The target is a bleomycin resistance family protein from a Gammaproteobacteria bacterium.

Target sequence: MATLPTNIEMIDAIVCVSDLSRAVRYYTNVLGFDPPMWTTDDFTSVSLAGHGIYLAQRQQGQPGSWIWVGVGDVRALHDLSAERGAIIRMPPTNCPWALKLHVEDPDGNVLRFGSDPD

Starting nanobody, numbered sequentially along the chain: QVQLVESGGALVQPGGSLRLSCAASGFTVSDGAFRWYRQAPGKEREWVAGMNVDGSSTSYEDSVKGRFTISRDDARNTVYLQMNSLKPEDTAVYYCNVYYEESYWGQGTQVTVSS

In silico complex, binder last:
Amino acid sequence: MATLPTNIEMIDAIVCVSDLSRAVRYYTNVLGFDPPMWTTDDFTSVSLAGHGIYLAQRQQGQPGSWIWVGVGDVRALHDLSAERGAIIRMPPTNCPWALKLHVEDPDGNVLRFGSDPD
Amino acid sequence: QVQLVESGGALVQPGGSLRLSCAASGFTVSDGAFRWYRQAPGKEREWVAGMNVDGSSTSYEDSVKGRFTISRDDARNTVYLQMNSLKPEDTAVYYCNVYYEESYWGQGTQVTVSS
């Protein structure tokens, strides 16, 4: 039962970054996101398996956003991304509801990767 | 070529203070995302503190909040870790890390807190 007068096509976070080109390189080369299909001077989108986030160079929010990313194998992701130079904030750490990994970008935004717990 | 050289590690008594330095060369520190890590004997290297690019925000691991401060001196191209109220559990090799197109590490500097 829809309660809104319109179709909802997507909901994507906008992540604040200080340098768009540097952020795109980090997200694509280190974190494995697909490269942008379009970009403006200060705004673009990167995606991972068809799930997008926006990167905004001029403030459209608060710095230091936290984004959950559900994955099948957090340890495999950690090993590959760390080898590629990812900024590891919290290594794979098990809790009752998830195996978690926290990876930062150069601007202090945090990707919280999670997979099934051990 | 990018290089990081840590210094300032020492033996100190509990409750003491130290300032670690991470001297950077081959790039401008304001272009890099800096982190301090530490590794105690027999333990995994753990994140301690971070500074985003530009230095506009800092973050700290819970056990060091209020005691440690990460800072940057652009004129000296150097990042610091001020460590106050040191405890024996702070004993570790402290490493400076930067992401600047790639990840780079320093050699580490030993901090020992012992009475």
């Amino acid at each position: 039962m829809a309660t809104l007068p319109t179709n909802i096509e997507m909901i994507d976070a906008i992540v604040c970054v200080s340098d768009l080109s540097r952020a795109v390189r980090y997200y694509t080369n280190v974190l494995g996101f697909d490269p942008p299909m379009w970009t403006t001077d200060d705004f673009t989108s990167v995606s991972l398996a068809g799930h997008g986030i926006y990167l905004a160079q001029r403030q459209q929010g608060q710095p230091g956003s936290w984004i959950w990313v559900g994955v099948g194998d957090v340890r495999a992701l950690h090993d590959l991304s760390a080898e590629r130079g990812a900024i590891i904030r919290m290594p794979p750490t098990n809790c009752p509801w998830a195996l978690k990994l926290h990876v930062e970008d150069p601007d202090g935004n945090v990707l919280r990767f999670g997979s099934d717990p051990d | 070529q990018v290089q990081l050289v840590e210094s300032g590690g020492a033996l100190v008594q509990p409750g003491g203070s130290l300032r670690l330095s991470c001297a950077a060369s081959g790039f401008t520190v304001s272009d890099g995302a800096f982190r301090w890590y530490r590794q105690a004997p027999g333990k995994e290297r753990e994140w301690v503190a971070g500074m985003n690019v530009d230095g506009s925000s800092t973050s700290y691991e819970d056990s060091v909040k209020g005691r440690f401060t990460i800072s940057r001196d652009d004129a000296r191209n150097t990042v610091y870790l001020q460590m106050n109220s040191l405890k024996p559990e702070d004993t570790a090799v402290y490493y400076c890390n930067v992401y600047y197109e790639e990840s780079y590490w320093g050699q580490g500097t030993q901090v020992t807190v012992s009475s």

All structures and effects on binding described here come from computation, and none from experiment.

The first candidate, R35P in CDR1, is predicted to bind far more weakly than the starting design. The original arginine lies against target I87, forms a salt bridge with target E104 and donates a hydrogen bond to the backbone of target D105. Proline can supply neither polar interaction and may also distort the nanobody's own backbone. The mutant cannot be placed reliably on the target.

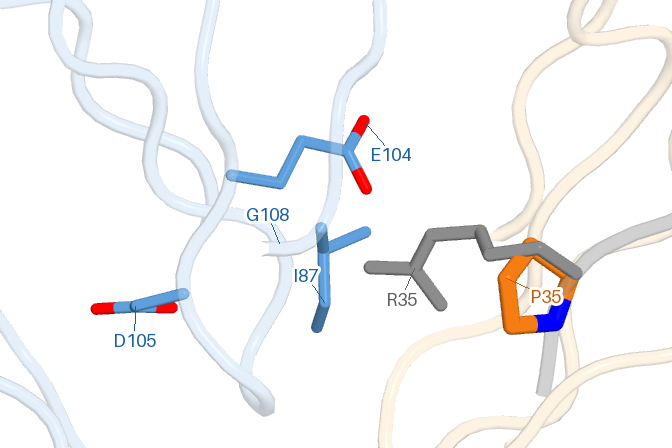
R35P overlaid on the earlier pose near target I87, E104 and D105, with the old side chain in gray, the new one in orange and target residues in blue. The close-ups each come from a single predicted structure, whose polar contacts are dashed; the text goes by what most predictions agree on, which may be fewer bonds.

R35I also comes out far behind the start in the prediction, with no dependable binding orientation. Isoleucine is much easier on a backbone than proline, so the likelier problem is the loss of arginine's charge and reach.

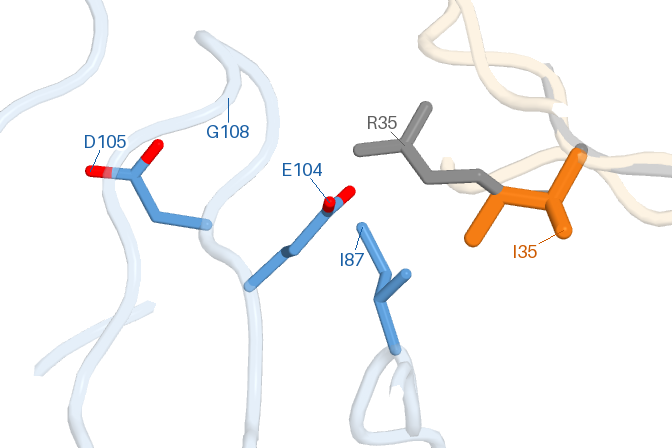
R35I on the earlier pose, beside target I87, E104 and D105.

Y100D, in CDR3, is predicted to bind far better. The tyrosine has no consistent partner on the target, whereas the aspartate forms a salt bridge with R22 on a target helix. Contacts shift elsewhere too. Binder A33 trades its packing against target P106 for a backbone hydrogen bond to that residue and contact with target D107, and binder R35 settles against target E104. Meanwhile, binder N52 eases away from target D107, and binder V53 leaves target R22. The gain probably reflects both the new charge pair and this reseating. The Y100D variant becomes the working design.

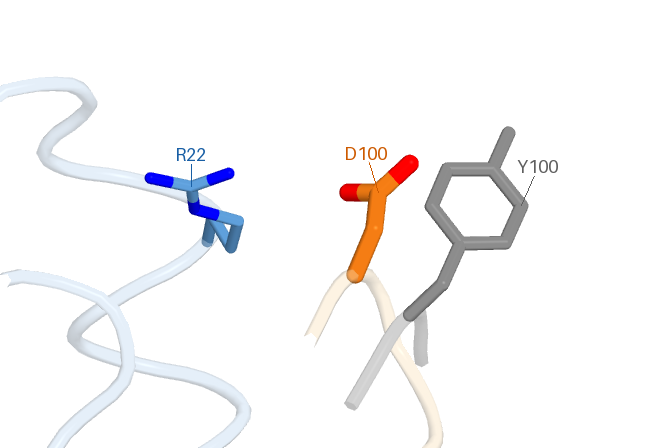
Y100D and target R22.

With S57Y in CDR2, the nanobody is expected to be a weaker binder than the working design. The serine makes no lasting contact, and the tyrosine reaches target loop residues P63 and G64. However, binder A33 loses its backbone hydrogen bond and returns to packing against target P106, binder N52 moves back onto target D107, and binder V53 loses contact with target S18. The ring seems to buy its new contacts at the cost of a better fit nearby, so S57 stays.

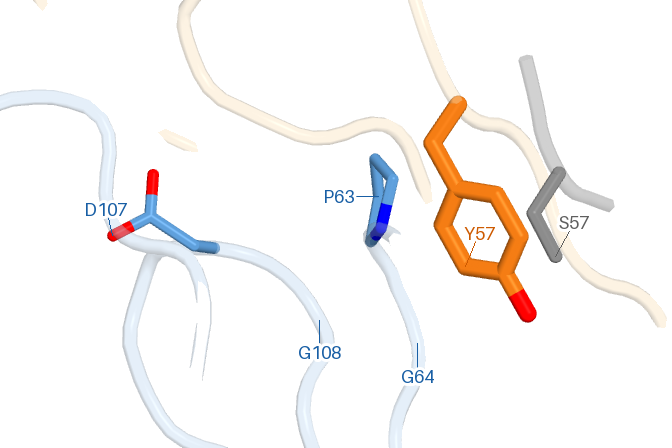
S57Y with target P63, G64, D107 and G108.

R35A is far inferior by the score. A methyl group cannot span the distance to target E104 or hydrogen bond to the target D105 backbone, and no convincing complex emerges. Since alanine is unlikely to clash with anything, the result suggests that the arginine's interactions themselves are what matter.

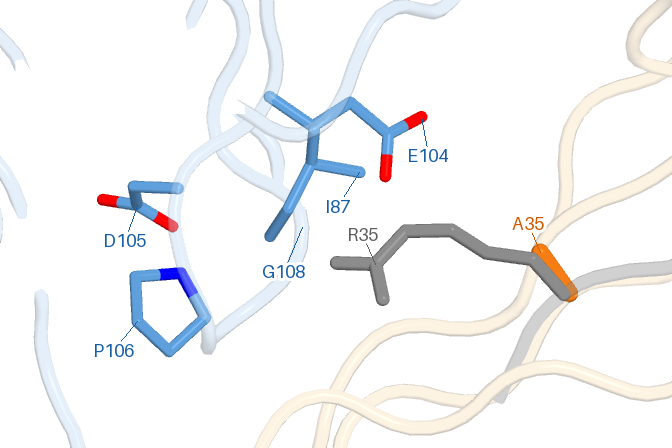
R35A superimposed on the earlier pose, with target I87, E104 and D105.

The CDR3 mutation Y99V is predicted to bind much worse. The tyrosine rests against target Y26, I87 and P106, a largely hydrophobic patch assembled from a helix and two loops. With valine, the binding mode becomes uncertain. Valine is hydrophobic too, but presumably too short to cover the surface that the ring does.

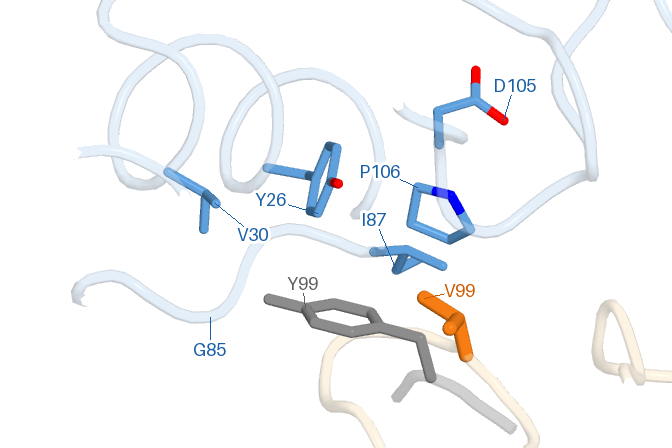
Y99V on the earlier pose, among target Y26, V30, I87 and P106.

R35L comes out far behind the working design in the prediction. Leucine could in principle imitate the aliphatic part of arginine that lies on target I87, but it offers nothing to the target's E104 carboxylate or D105 backbone. The model finds no trustworthy placement, which suggests that nonpolar bulk is not enough here.

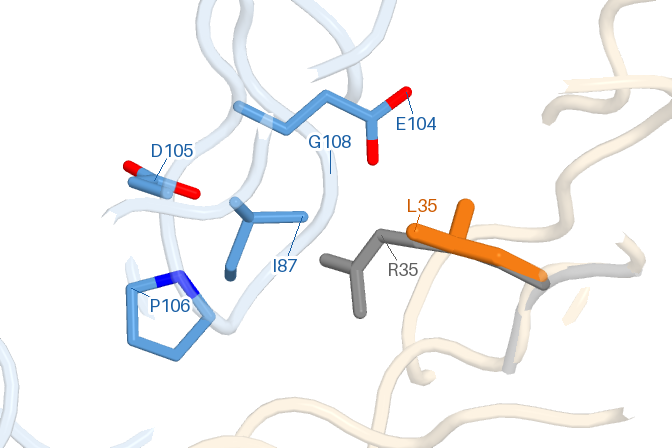
R35L overlaid on the earlier pose, next to target I87, E104 and D105.

N52Q, in CDR2, leaves predicted binding about the same. The asparagine only grazes target P63, G64 and D107, while glutamine, one methylene longer, makes fuller contact with P63. That added packing brings no clear benefit, and the working design keeps N52.

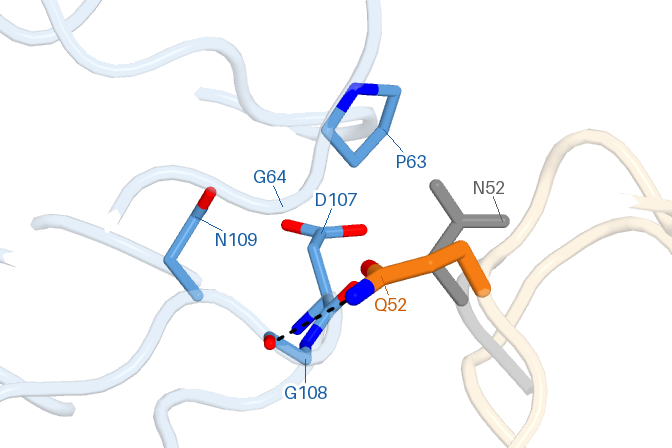
N52Q with target P63, G64 and D107.

Next door, V53K is predicted to bind much more weakly. The valine touches target S18 and D107, and its backbone hydrogen bonds to that of D107. Lysine retains only the S18 contact, and the backbone bond between binder A33 and target P106 disappears as well. A lysine near an aspartate may look attractive, but no salt bridge appears, and the mutation seems instead to unseat the close backbone pairing with this target loop.

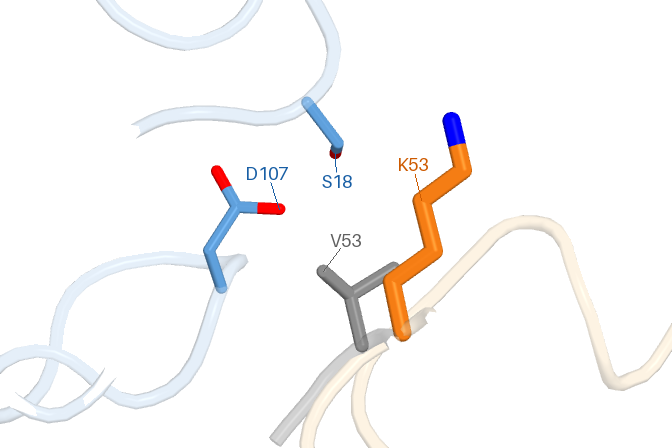
V53K with target S18 and D107.

S103D, in CDR3, is expected to give a far weaker binder. The serine makes only glancing contact with target I87, and the aspartate variant has no well-defined position on the target. So light a contact does not explain so large a loss, although placing a charge beside a nonpolar surface may be part of it.

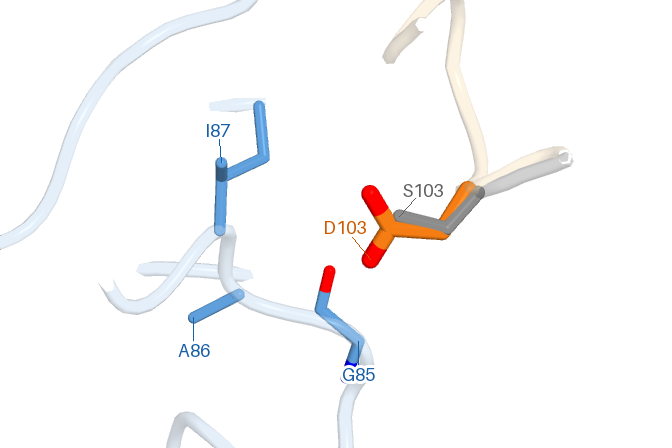
S103D on the earlier pose, near target G85, A86 and I87.

At the same position, S103T is also far inferior by the score. Locally, threonine does more than serine, lying against target G85 and hydrogen bonding to its backbone. Elsewhere, the backbone bond to target P106 passes from binder A33 to binder V53, A33 loses contact with target D107, and binder R35 no longer packs against target E104. This reverses much of the reseating seen with Y100D, which plausibly outweighs the new hydrogen bond.

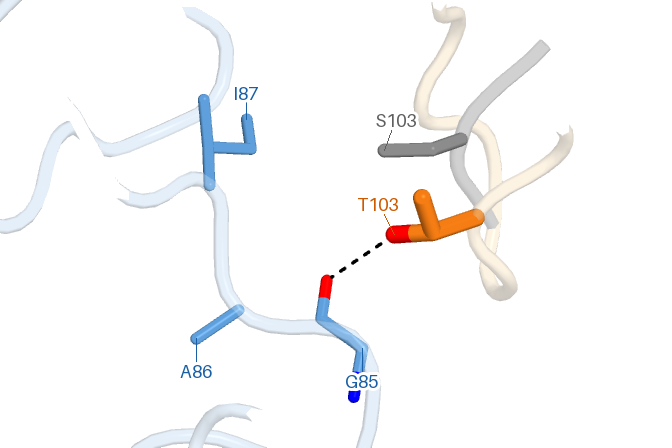
S103T with target G85, A86 and I87.

R35T is predicted to bind far worse than the working design. Threonine is polar, but it is neutral and probably much too short to replace arginine's links to target E104 and D105. The complex cannot be modelled with any certainty.

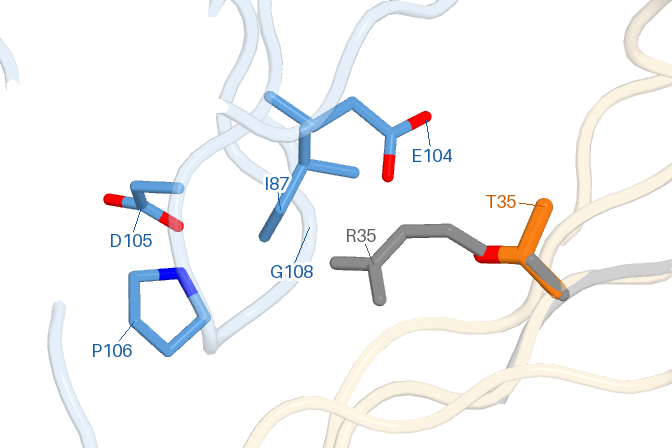
R35T superimposed on the earlier pose, beside target I87, E104 and D105.

The CDR1 candidate A33S comes out roughly level in the prediction. Serine keeps both the backbone hydrogen bond to target P106 and the contact with target D107. A main-chain bond needs no particular side-chain group, which may be why either small residue serves. The hydroxyl finds no new partner, and A33 stays.

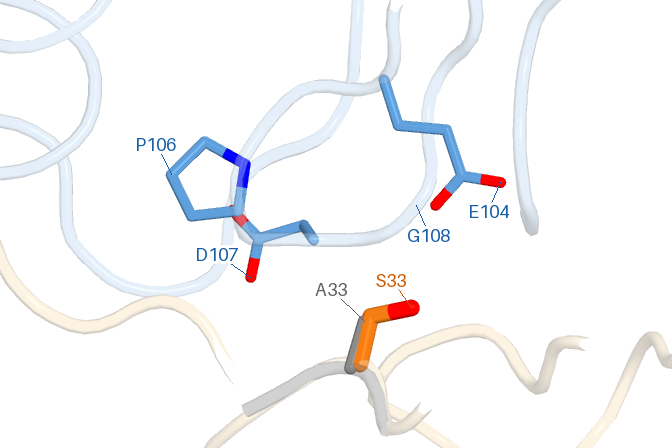
A33S with target P106 and D107.

V53Q is predicted to bind more tightly. Glutamine makes the same contacts as valine, touching target S18 and D107 and keeping the backbone hydrogen bond to D107, so the contacts alone do not explain the gain. One possibility is that a neutral amide suits these polar neighbors while avoiding the disruption seen with lysine. The working design now carries Y100D/V53Q.

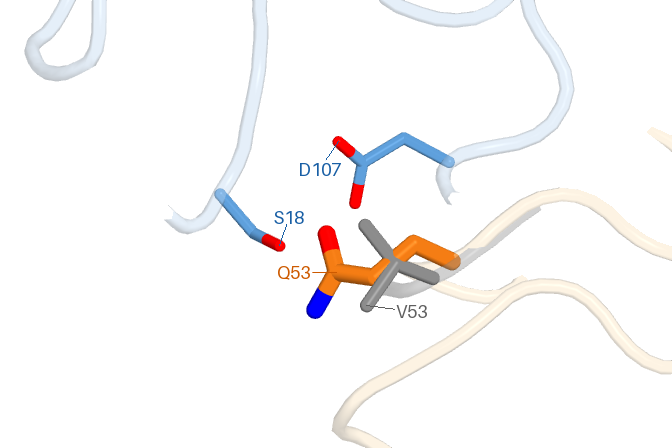
V53Q with target S18 and D107.

Tried again on this background, R35I is expected to be a much weaker binder. The arginine still engages target I87, E104 and D105 in the working design, and isoleucine again leaves the docking unresolved. The two retained mutations evidently cannot make up for its loss.

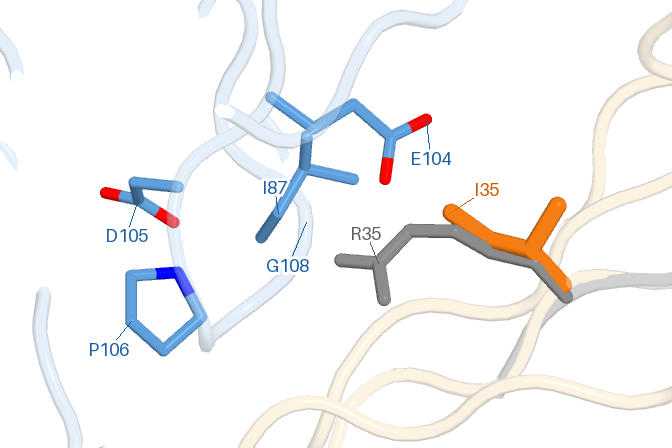
R35I on the pose of the Y100D/V53Q design, near target I87, E104 and D105.

E101K, in CDR3, falls far behind in the prediction. The glutamate forms a salt bridge with target R25, whereas lysine finds no stable contact. Target R22 and R25 lie about one helical turn apart, so reversing the charge probably replaces attraction to this basic patch with repulsion.

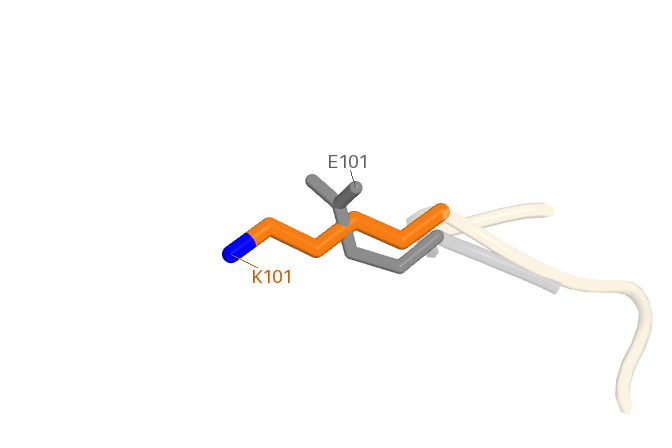
E101K with the old binder overlaid on the new pose and no target residues drawn.

Y99E is predicted to bind far more weakly. It removes the ring that covers target Y26, I87 and P106, and no reliable bound arrangement is found. Although acidic residues suit binder positions 100 and 101, position 99 faces a mostly nonpolar surface where a carboxylate is likely costly to bury. Together with Y99V, this points to a need for a large aromatic side chain.

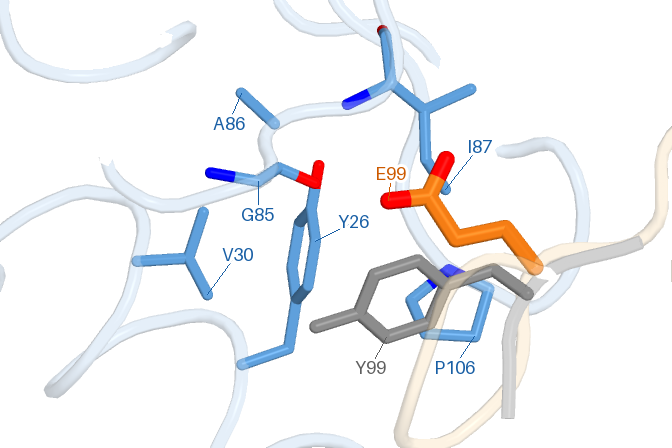
Y99E on the earlier pose, among target Y26, V30, I87 and P106.

N52S is much inferior to the working design by the score. The asparagine only brushes target P63, G64, D107 and G108, yet the serine variant cannot be docked convincingly. Those light contacts do not account for the drop. Since glutamine is tolerated on the earlier background, an amide or simply enough bulk may help hold CDR2 in shape.

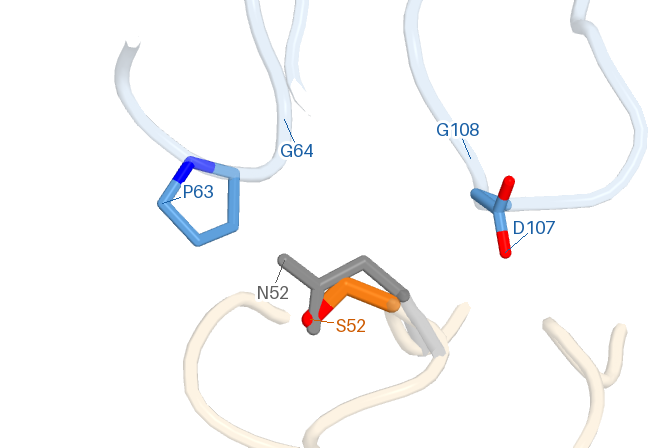
N52S overlaid on the earlier pose, with target P63, G64, D107 and G108.

The best design overall is V53Q/Y100D. It is predicted to bind far better than the starting nanobody, with moderate confidence in the modelled interface.

Final sequence: QVQLVESGGALVQPGGSLRLSCAASGFTVSDGAFRWYRQAPGKEREWVAGMNQDGSSTSYEDSVKGRFTISRDDARNTVYLQMNSLKPEDTAVYYCNVYDEESYWGQGTQVTVSS

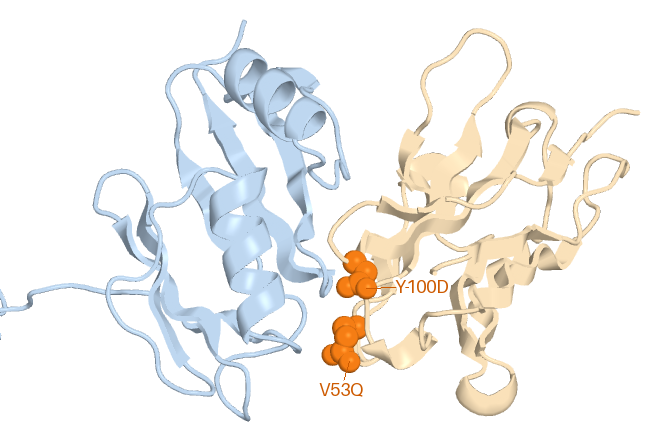
The whole final complex, with the target in pale blue, the binder in pale orange and the V53Q/Y100D side chains as orange spheres.

For this target, the predictions favor a binder anchored by R35 and Y99. Position 35 calls for arginine's long, positive side chain to reach target E104 and the D105 backbone, and every replacement tried is predicted to be far worse. Position 99 appears to need a broad ring over target Y26, I87 and P106. Beside it, acidic residues at binder positions 100 and 101 pair with target R22 and R25. Binder Y37 also hydrogen bonds to the target I88 backbone, and binder W47 and S59 meet target R89, though no candidate tests their importance.

Along the target's P106 and D107, the predictions favor preserving the backbone hydrogen bonds, with a small residue at binder position 33, glutamine at 53 and an amide side chain at neighboring 52. They disfavor lysine at binder positions 53 and 101, serine at 52, tyrosine at 57, and aspartate or threonine in place of S103. In particular, they argue against adding a contact at the edge of the interface when it disturbs the backbone pairing with that target loop.